Target, a fungal (Dikarya) dopa 4,5-dioxygenase or one domain of it: MSSRLPANPAPTTYPSPLEGIDTSIPLPTTRNADGKSLTNLEPRVRSRAYEEFVEPITKNNNGFDFHIYYMQSVPAQLQFARELHERIRREFPELRIYTFWEKPVGPHPVAMFEVNTFTPHQTGALFSWLAVHRGPLSVLIHPNTDDAYRDHTELPTWMGKPWPLYTDLLKGH

Starting minibinder, 67 residues: MTEREKELLEKFKEAYDAWMDSNPGPYGALKDMFEQFAKDNNLTIKEVIDLYFKYFEVFYPGEKPPI

The target site is mostly loops, including a proline-rich stretch from W101 to V110, the nearby M71 to S73, and W163, P164 and Y166. Helices contribute H152 and D168 to L170, while strands supply D65, H67, M112, E114 and H142. All structures and binding effects here are computed estimates that would need experimental confirmation. Each step makes substitutions in the incumbent, the best design so far. The first incumbent is the starting binder, which has no reliably modelled position on the target.

Step 1 changes P to T at position 66 and I to V at position 67, in the binder's tail. The pair appears to impair predicted binding. Neither version settles convincingly on the target, so contacts offer no explanation.

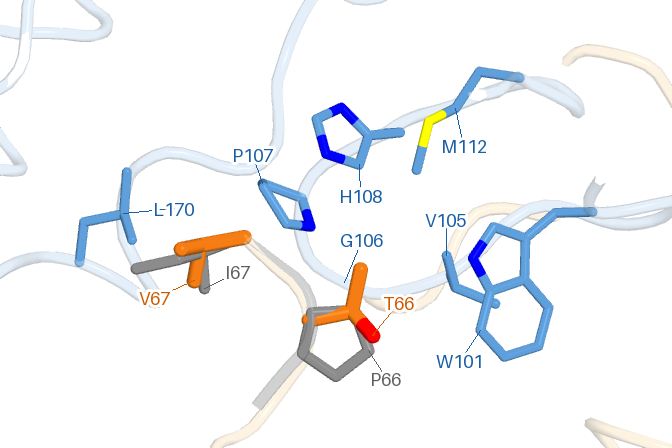
P to T at position 66 and I to V at position 67 near target W101, P107 and L170, with old side chains gray, new ones orange and target residues blue. The close-ups each come from a single predicted structure, whose polar contacts are dashed; the text follows the consensus of the predictions, so the two can differ.

Step 2 changes I to Y at position 45 and Y to I at position 52, both in helix 3. Carrying these, the binder is predicted to bind less well than the incumbent. Its placement remains too uncertain to say why.

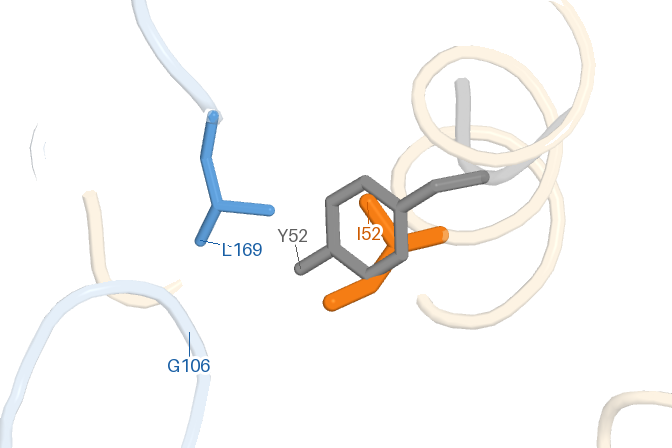
Y to I at position 52, with target G106 and L169.

Step 3 changes M to A at position 20, in helix 1, and F to Y at position 53, in helix 3. Together they push predicted binding upward, and both are kept. A credible pose now emerges. Binder A20 rests against target K103, while binder Y53 lies against target L169 and H173 and hydrogen bonds to the L169 backbone. The smaller side chain may let helix 1 approach, and the hydroxyl may help locate helix 3, but their contributions cannot be separated.

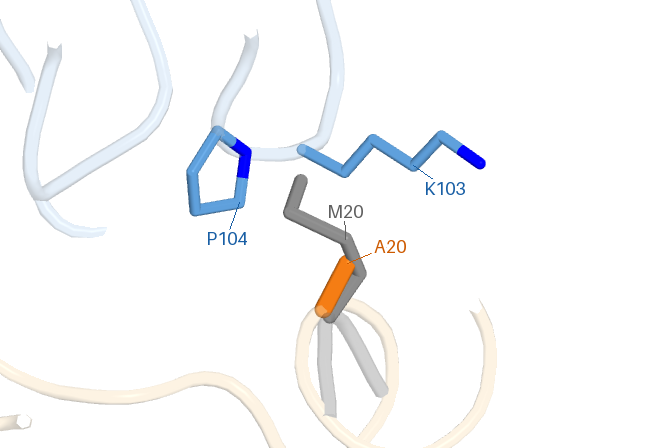
M to A at position 20 near target K103 and P104, with the old binder overlaid on the new pose.

Step 4 changes P to L at position 26 and P to I at position 65, both in loops. The variant performs better than the incumbent in predicted binding and replaces it. Binder L26 gives up the proline's contacts with target M71 and W163, and binder I65 only grazes target G106.

The gains lie elsewhere: binder F56, P66 and I67 now meet target V105, W101 and H152, respectively. Binder K64 loses its salt bridges to target D65 and E114, and binder Y60 its hydrogen bond to target K103. Removing the prolines may let the backbone resettle, trading polar links for better packing.

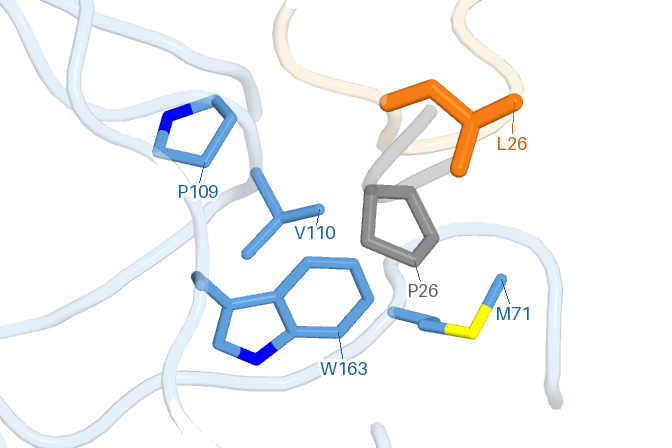
P to L at position 26, with target M71, P109, V110 and W163.

Step 5 changes N to S at position 23, in the loop after helix 1, and Y to R at position 53. Their predicted effect is to weaken binding. Binder S23 and Y60 gain hydrogen bonds to target S73 and K103, respectively. Binder R53 still bonds to the backbone of target L169 but loses the packing against L169 and H173, suggesting that the ring matters more than the bond.

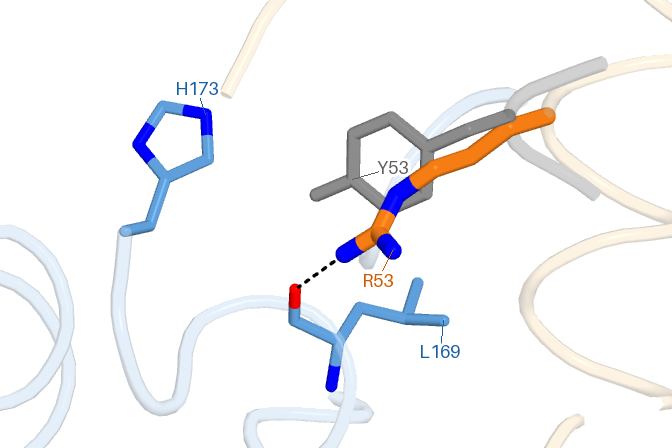
Y to R at position 53, with target L169 and H173.

Step 6 changes N to R at position 23 and Y to F at position 60, in the loop after helix 3. These appear to impair modelled binding. Binder R23, like the asparagine, finds no lasting partner, and binder F60 still leans on target W101. The contacts leave the decline unexplained.

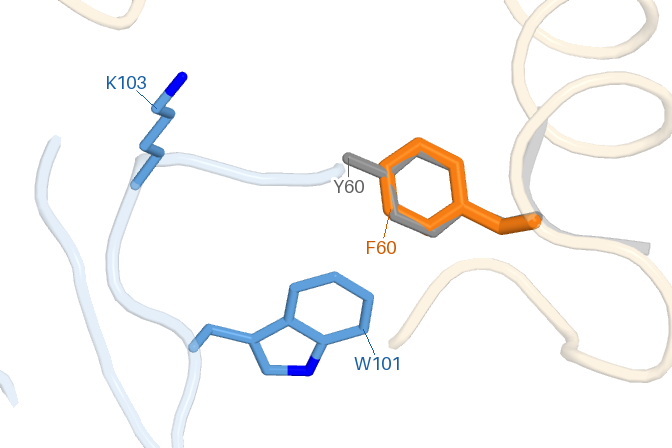
Y to F at position 60, with target W101 and K103.

Step 7 changes N to S at position 23 and F to L at position 34, in helix 2. With both, the binder falls behind the incumbent in predicted binding. Binder S23 makes no stable contact. Binder F34 spans target Y166 and L169, whereas leucine reaches only Y166. That shorter reach is a plausible cost, even though binder I49 gains contact with Y166.

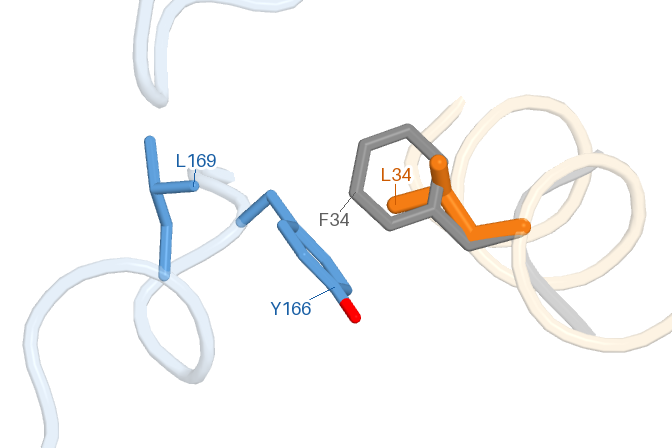
F to L at position 34, with target Y166 and L169.

Step 8 changes F to Y at position 56, in helix 3, and I to N at position 67. Basically, this pushes predicted binding downward. Binder Y56 loses the phenylalanine's hold on target W101 and V105. Binder N67 still touches target P107 and L170, but stops packing against H152, and its backbone bonds shift from target H67 and H142 to H108, with the bond to H152 retained. A polar amide probably suits this spot less well than isoleucine. Binder Y16, A20 and I49 also lose contacts, although K64 regains its salt bridge to target E114.

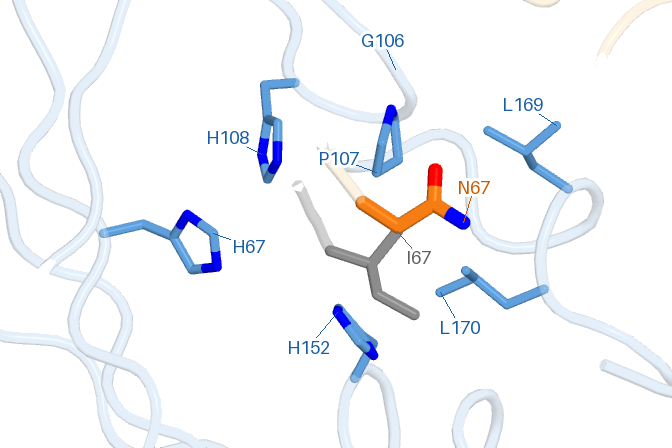
I to N at position 67, with target H67, P107, H108, H152 and L170.

Step 9 changes N to S at position 23 and L to T at position 30, in helix 2. This variant outperforms the incumbent in predicted binding, and both substitutions carry forward. Binder S23 now touches target S73, T30 preserves the leucine's contact with target Y166, and binder I49 also reaches Y166. The smaller threonine may let the helices seat more closely. The serine also appears in the losing steps 5 and 7, so it does not guarantee a gain.

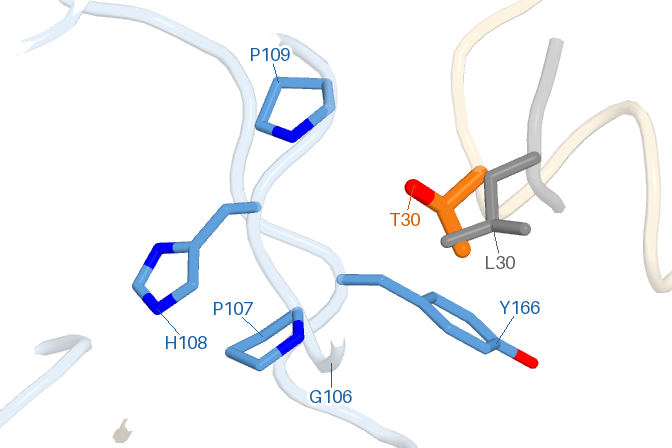
L to T at position 30, with target G106 to P109 and Y166.

Step 10 changes D to Y at position 50, in helix 3, and E to D at position 63, in the tail. The predicted effect is to weaken binding sharply. Only faint contacts disappear, from binder D50 to target H173 and from binder E63 to target W101. These hardly account for so large a drop.

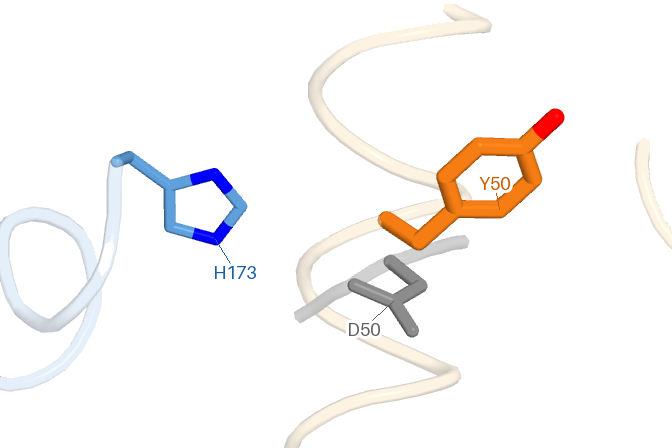
D to Y at position 50, with target H173.

Step 11 changes A to Q at position 29, just before helix 2, and F to I at position 34. The pair appears to impair predicted binding severely. Binder Q29 loses the alanine's light touch on target P109 and P164. Binder I34 keeps target Y166 but misses L169, as leucine does, again suggesting that this position needs an aromatic ring's reach.

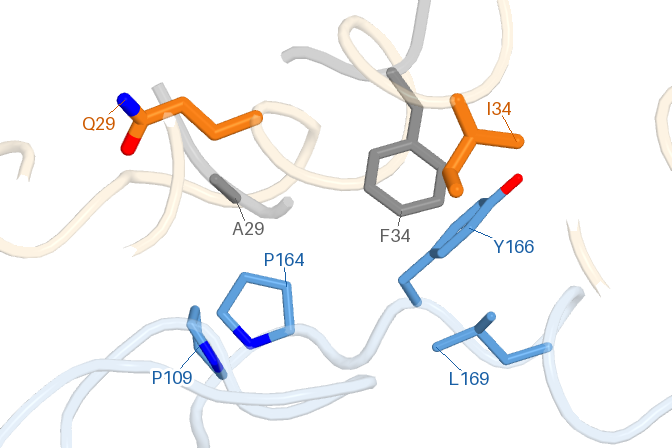
A to Q at position 29 and F to I at position 34, with target P109, P164, Y166 and L169.

Step 12 changes A to Y at position 29 and F to Y at position 56. Carrying these, the binder improves in predicted binding and becomes the incumbent. Binder Y29 nestles against target P109, V110, W163 and P164, and binder S23 gains a hydrogen bond to the P109 backbone. Meanwhile, binder Y56 only brushes target W101 and V105, and binder P66 leaves target M112. Aromatic rings pack well against prolines, so Y29 is the likelier source of the gain, though it is not tested alone.

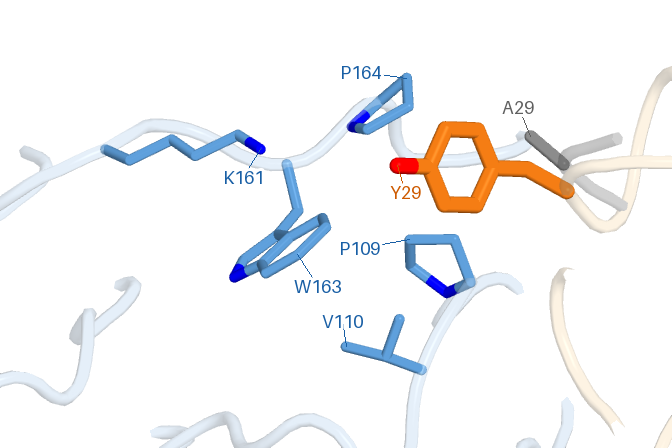
A to Y at position 29, with target P109, V110, W163 and P164.

Step 13 changes T to Y at position 30 and I to V at position 67. Together they push predicted binding steeply downward. Binder V67 retains the isoleucine's packing partners. Binder Y30 adds contacts with target G106, P107 and H108, including a hydrogen bond to the G106 backbone. However, binder Y29 loses target V110 and binder F34 loses target L169. The bulky ring may wedge its neighbors away from their partners.

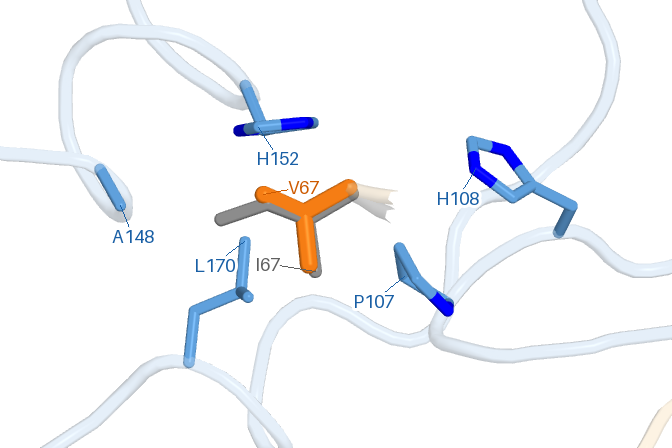
I to V at position 67, with target P107, H108, H152 and L170.

Step 14 changes I to Q at position 65 and I to V at position 67. The variant is predicted to bind worse than the incumbent. Position 65 stays peripheral, and binder P66 regains target M112. Binder V67 still packs against target L170 but not P107 or H152. Since valine keeps those contacts in step 13, the loss may reflect both substitutions loosening the tail.

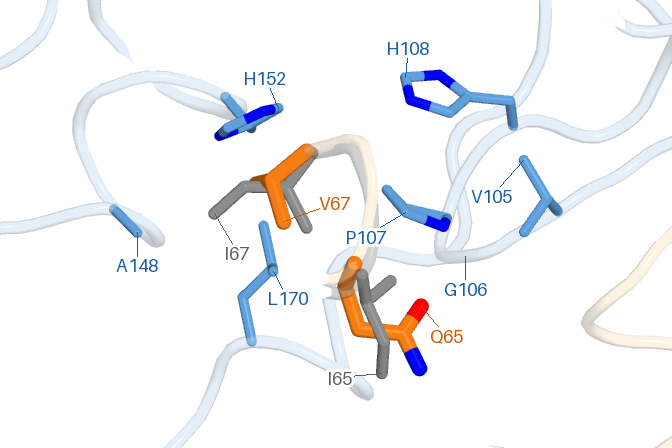
I to Q at position 65 and I to V at position 67, with target V105 to H108, H152 and L170.

Step 15 changes D to N at position 17, in helix 1, and I to L at position 45. Their computed effect is to weaken binding. Binder N17 loses a glancing contact with target K103, and binder L45 just skims target Y166 and D168. Farther off, binder D21, Y29 and F34 lose target Q72, V110 and L169, respectively, hinting at a shift in how the whole binder sits.

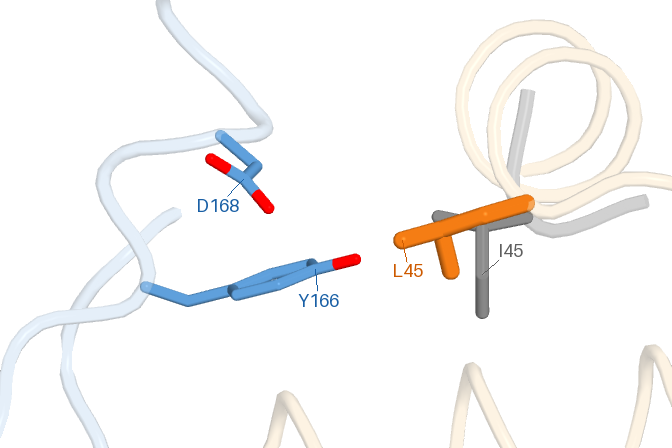
I to L at position 45, with target Y166 and D168.

Step 16 changes Y to V at position 29 and I to L at position 67. These appear to impair predicted binding. Binder V29 reaches target P109 and P164 but falls short of V110 and W163. Binder L67 keeps its backbone bonds but stops packing on target H152, and binder F34 loses target L169. Both new side chains are hydrophobic, so size and shape seem to be the problem.

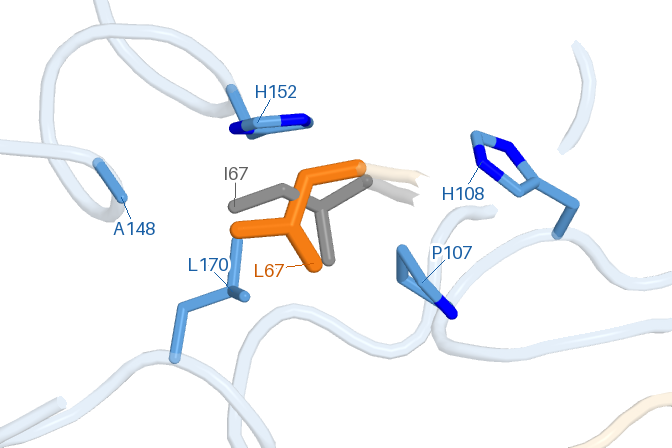
I to L at position 67, with target P107, H108, H152 and L170.

Step 17 changes K to R at position 31, in helix 2, and Y to F at position 53. With these, predicted binding is essentially unchanged, and the incumbent stays. Binder R31 remains against target Y166 and adds a salt bridge to D168. Binder F53 keeps its packing on target L169 and H173 but cannot form the hydrogen bond. Either the effects cancel or neither polar link contributes much.

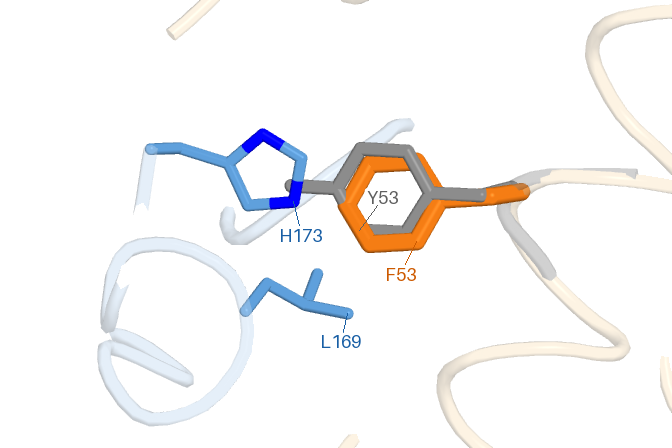
Y to F at position 53, with target L169 and H173.

Step 18 changes F to Y at position 34 and P to E at position 66. Basically, the pair pushes predicted binding downward. Binder Y34 keeps both target Y166 and L169. Binder E66 trades the proline's packing on target W101 and V105 for contact with Y98 and a hydrogen bond to W101. It also brings a negative charge close to target E114, a likely penalty, and binder Y29 loses target V110.

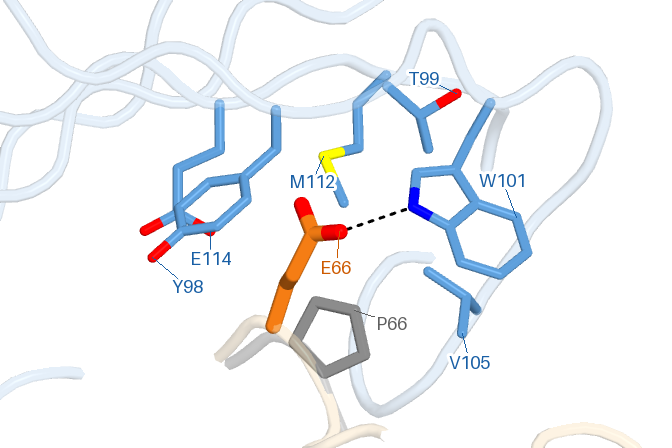
P to E at position 66, with target Y98, W101, V105 and E114.

The best design comes from step 12 and carries the substitutions from steps 3, 4, 9 and 12. It has a confidently modelled interface and is predicted to bind far better than the start.

Final binder: MTEREKELLEKFKEAYDAWADSSPGLYGYTKDMFEQFAKDNNLTIKEVIDLYYKYYEVFYPGEKIPI

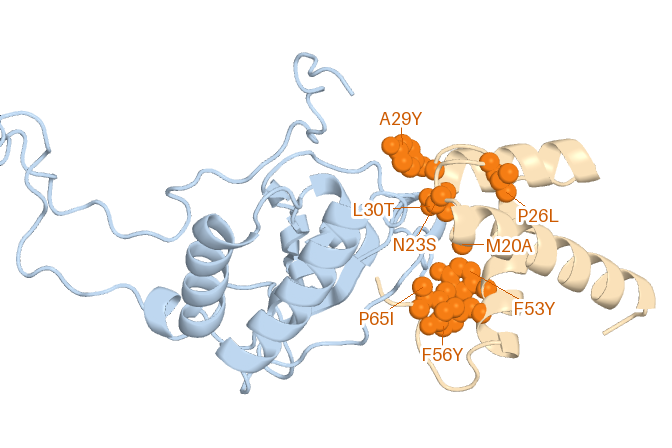
The final complex, with the target pale blue, the binder pale orange and side chains that differ from the start as orange spheres.

The predictions favor a binder that covers this site's nonpolar surfaces with well-fitted rings, although every substitution is tested in a pair, so single-position preferences are inferences. Binder position 29 suits a tyrosine against target P109, V110, W163 and P164. Position 34 suits a phenylalanine spanning target Y166 and L169, supported by binder I49 and Y52, and position 53 suits an aromatic ring against target L169 and H173. In the tail, the models favor binder Y60 and P66 on target W101, and I67 among target P107, H152 and L170, with its backbone bonded to H142 and H152. Small side chains fit at binder positions 20, 23 and 30, with the neighboring D21 pairing with target K103.

The predictions argue against bulk at binder position 30, aliphatic replacements for the rings at 29 and 34, arginine at 53, substitutes for I67, and an acid near target E114. They give little reason to add a hydrogen bond at the expense of existing packing.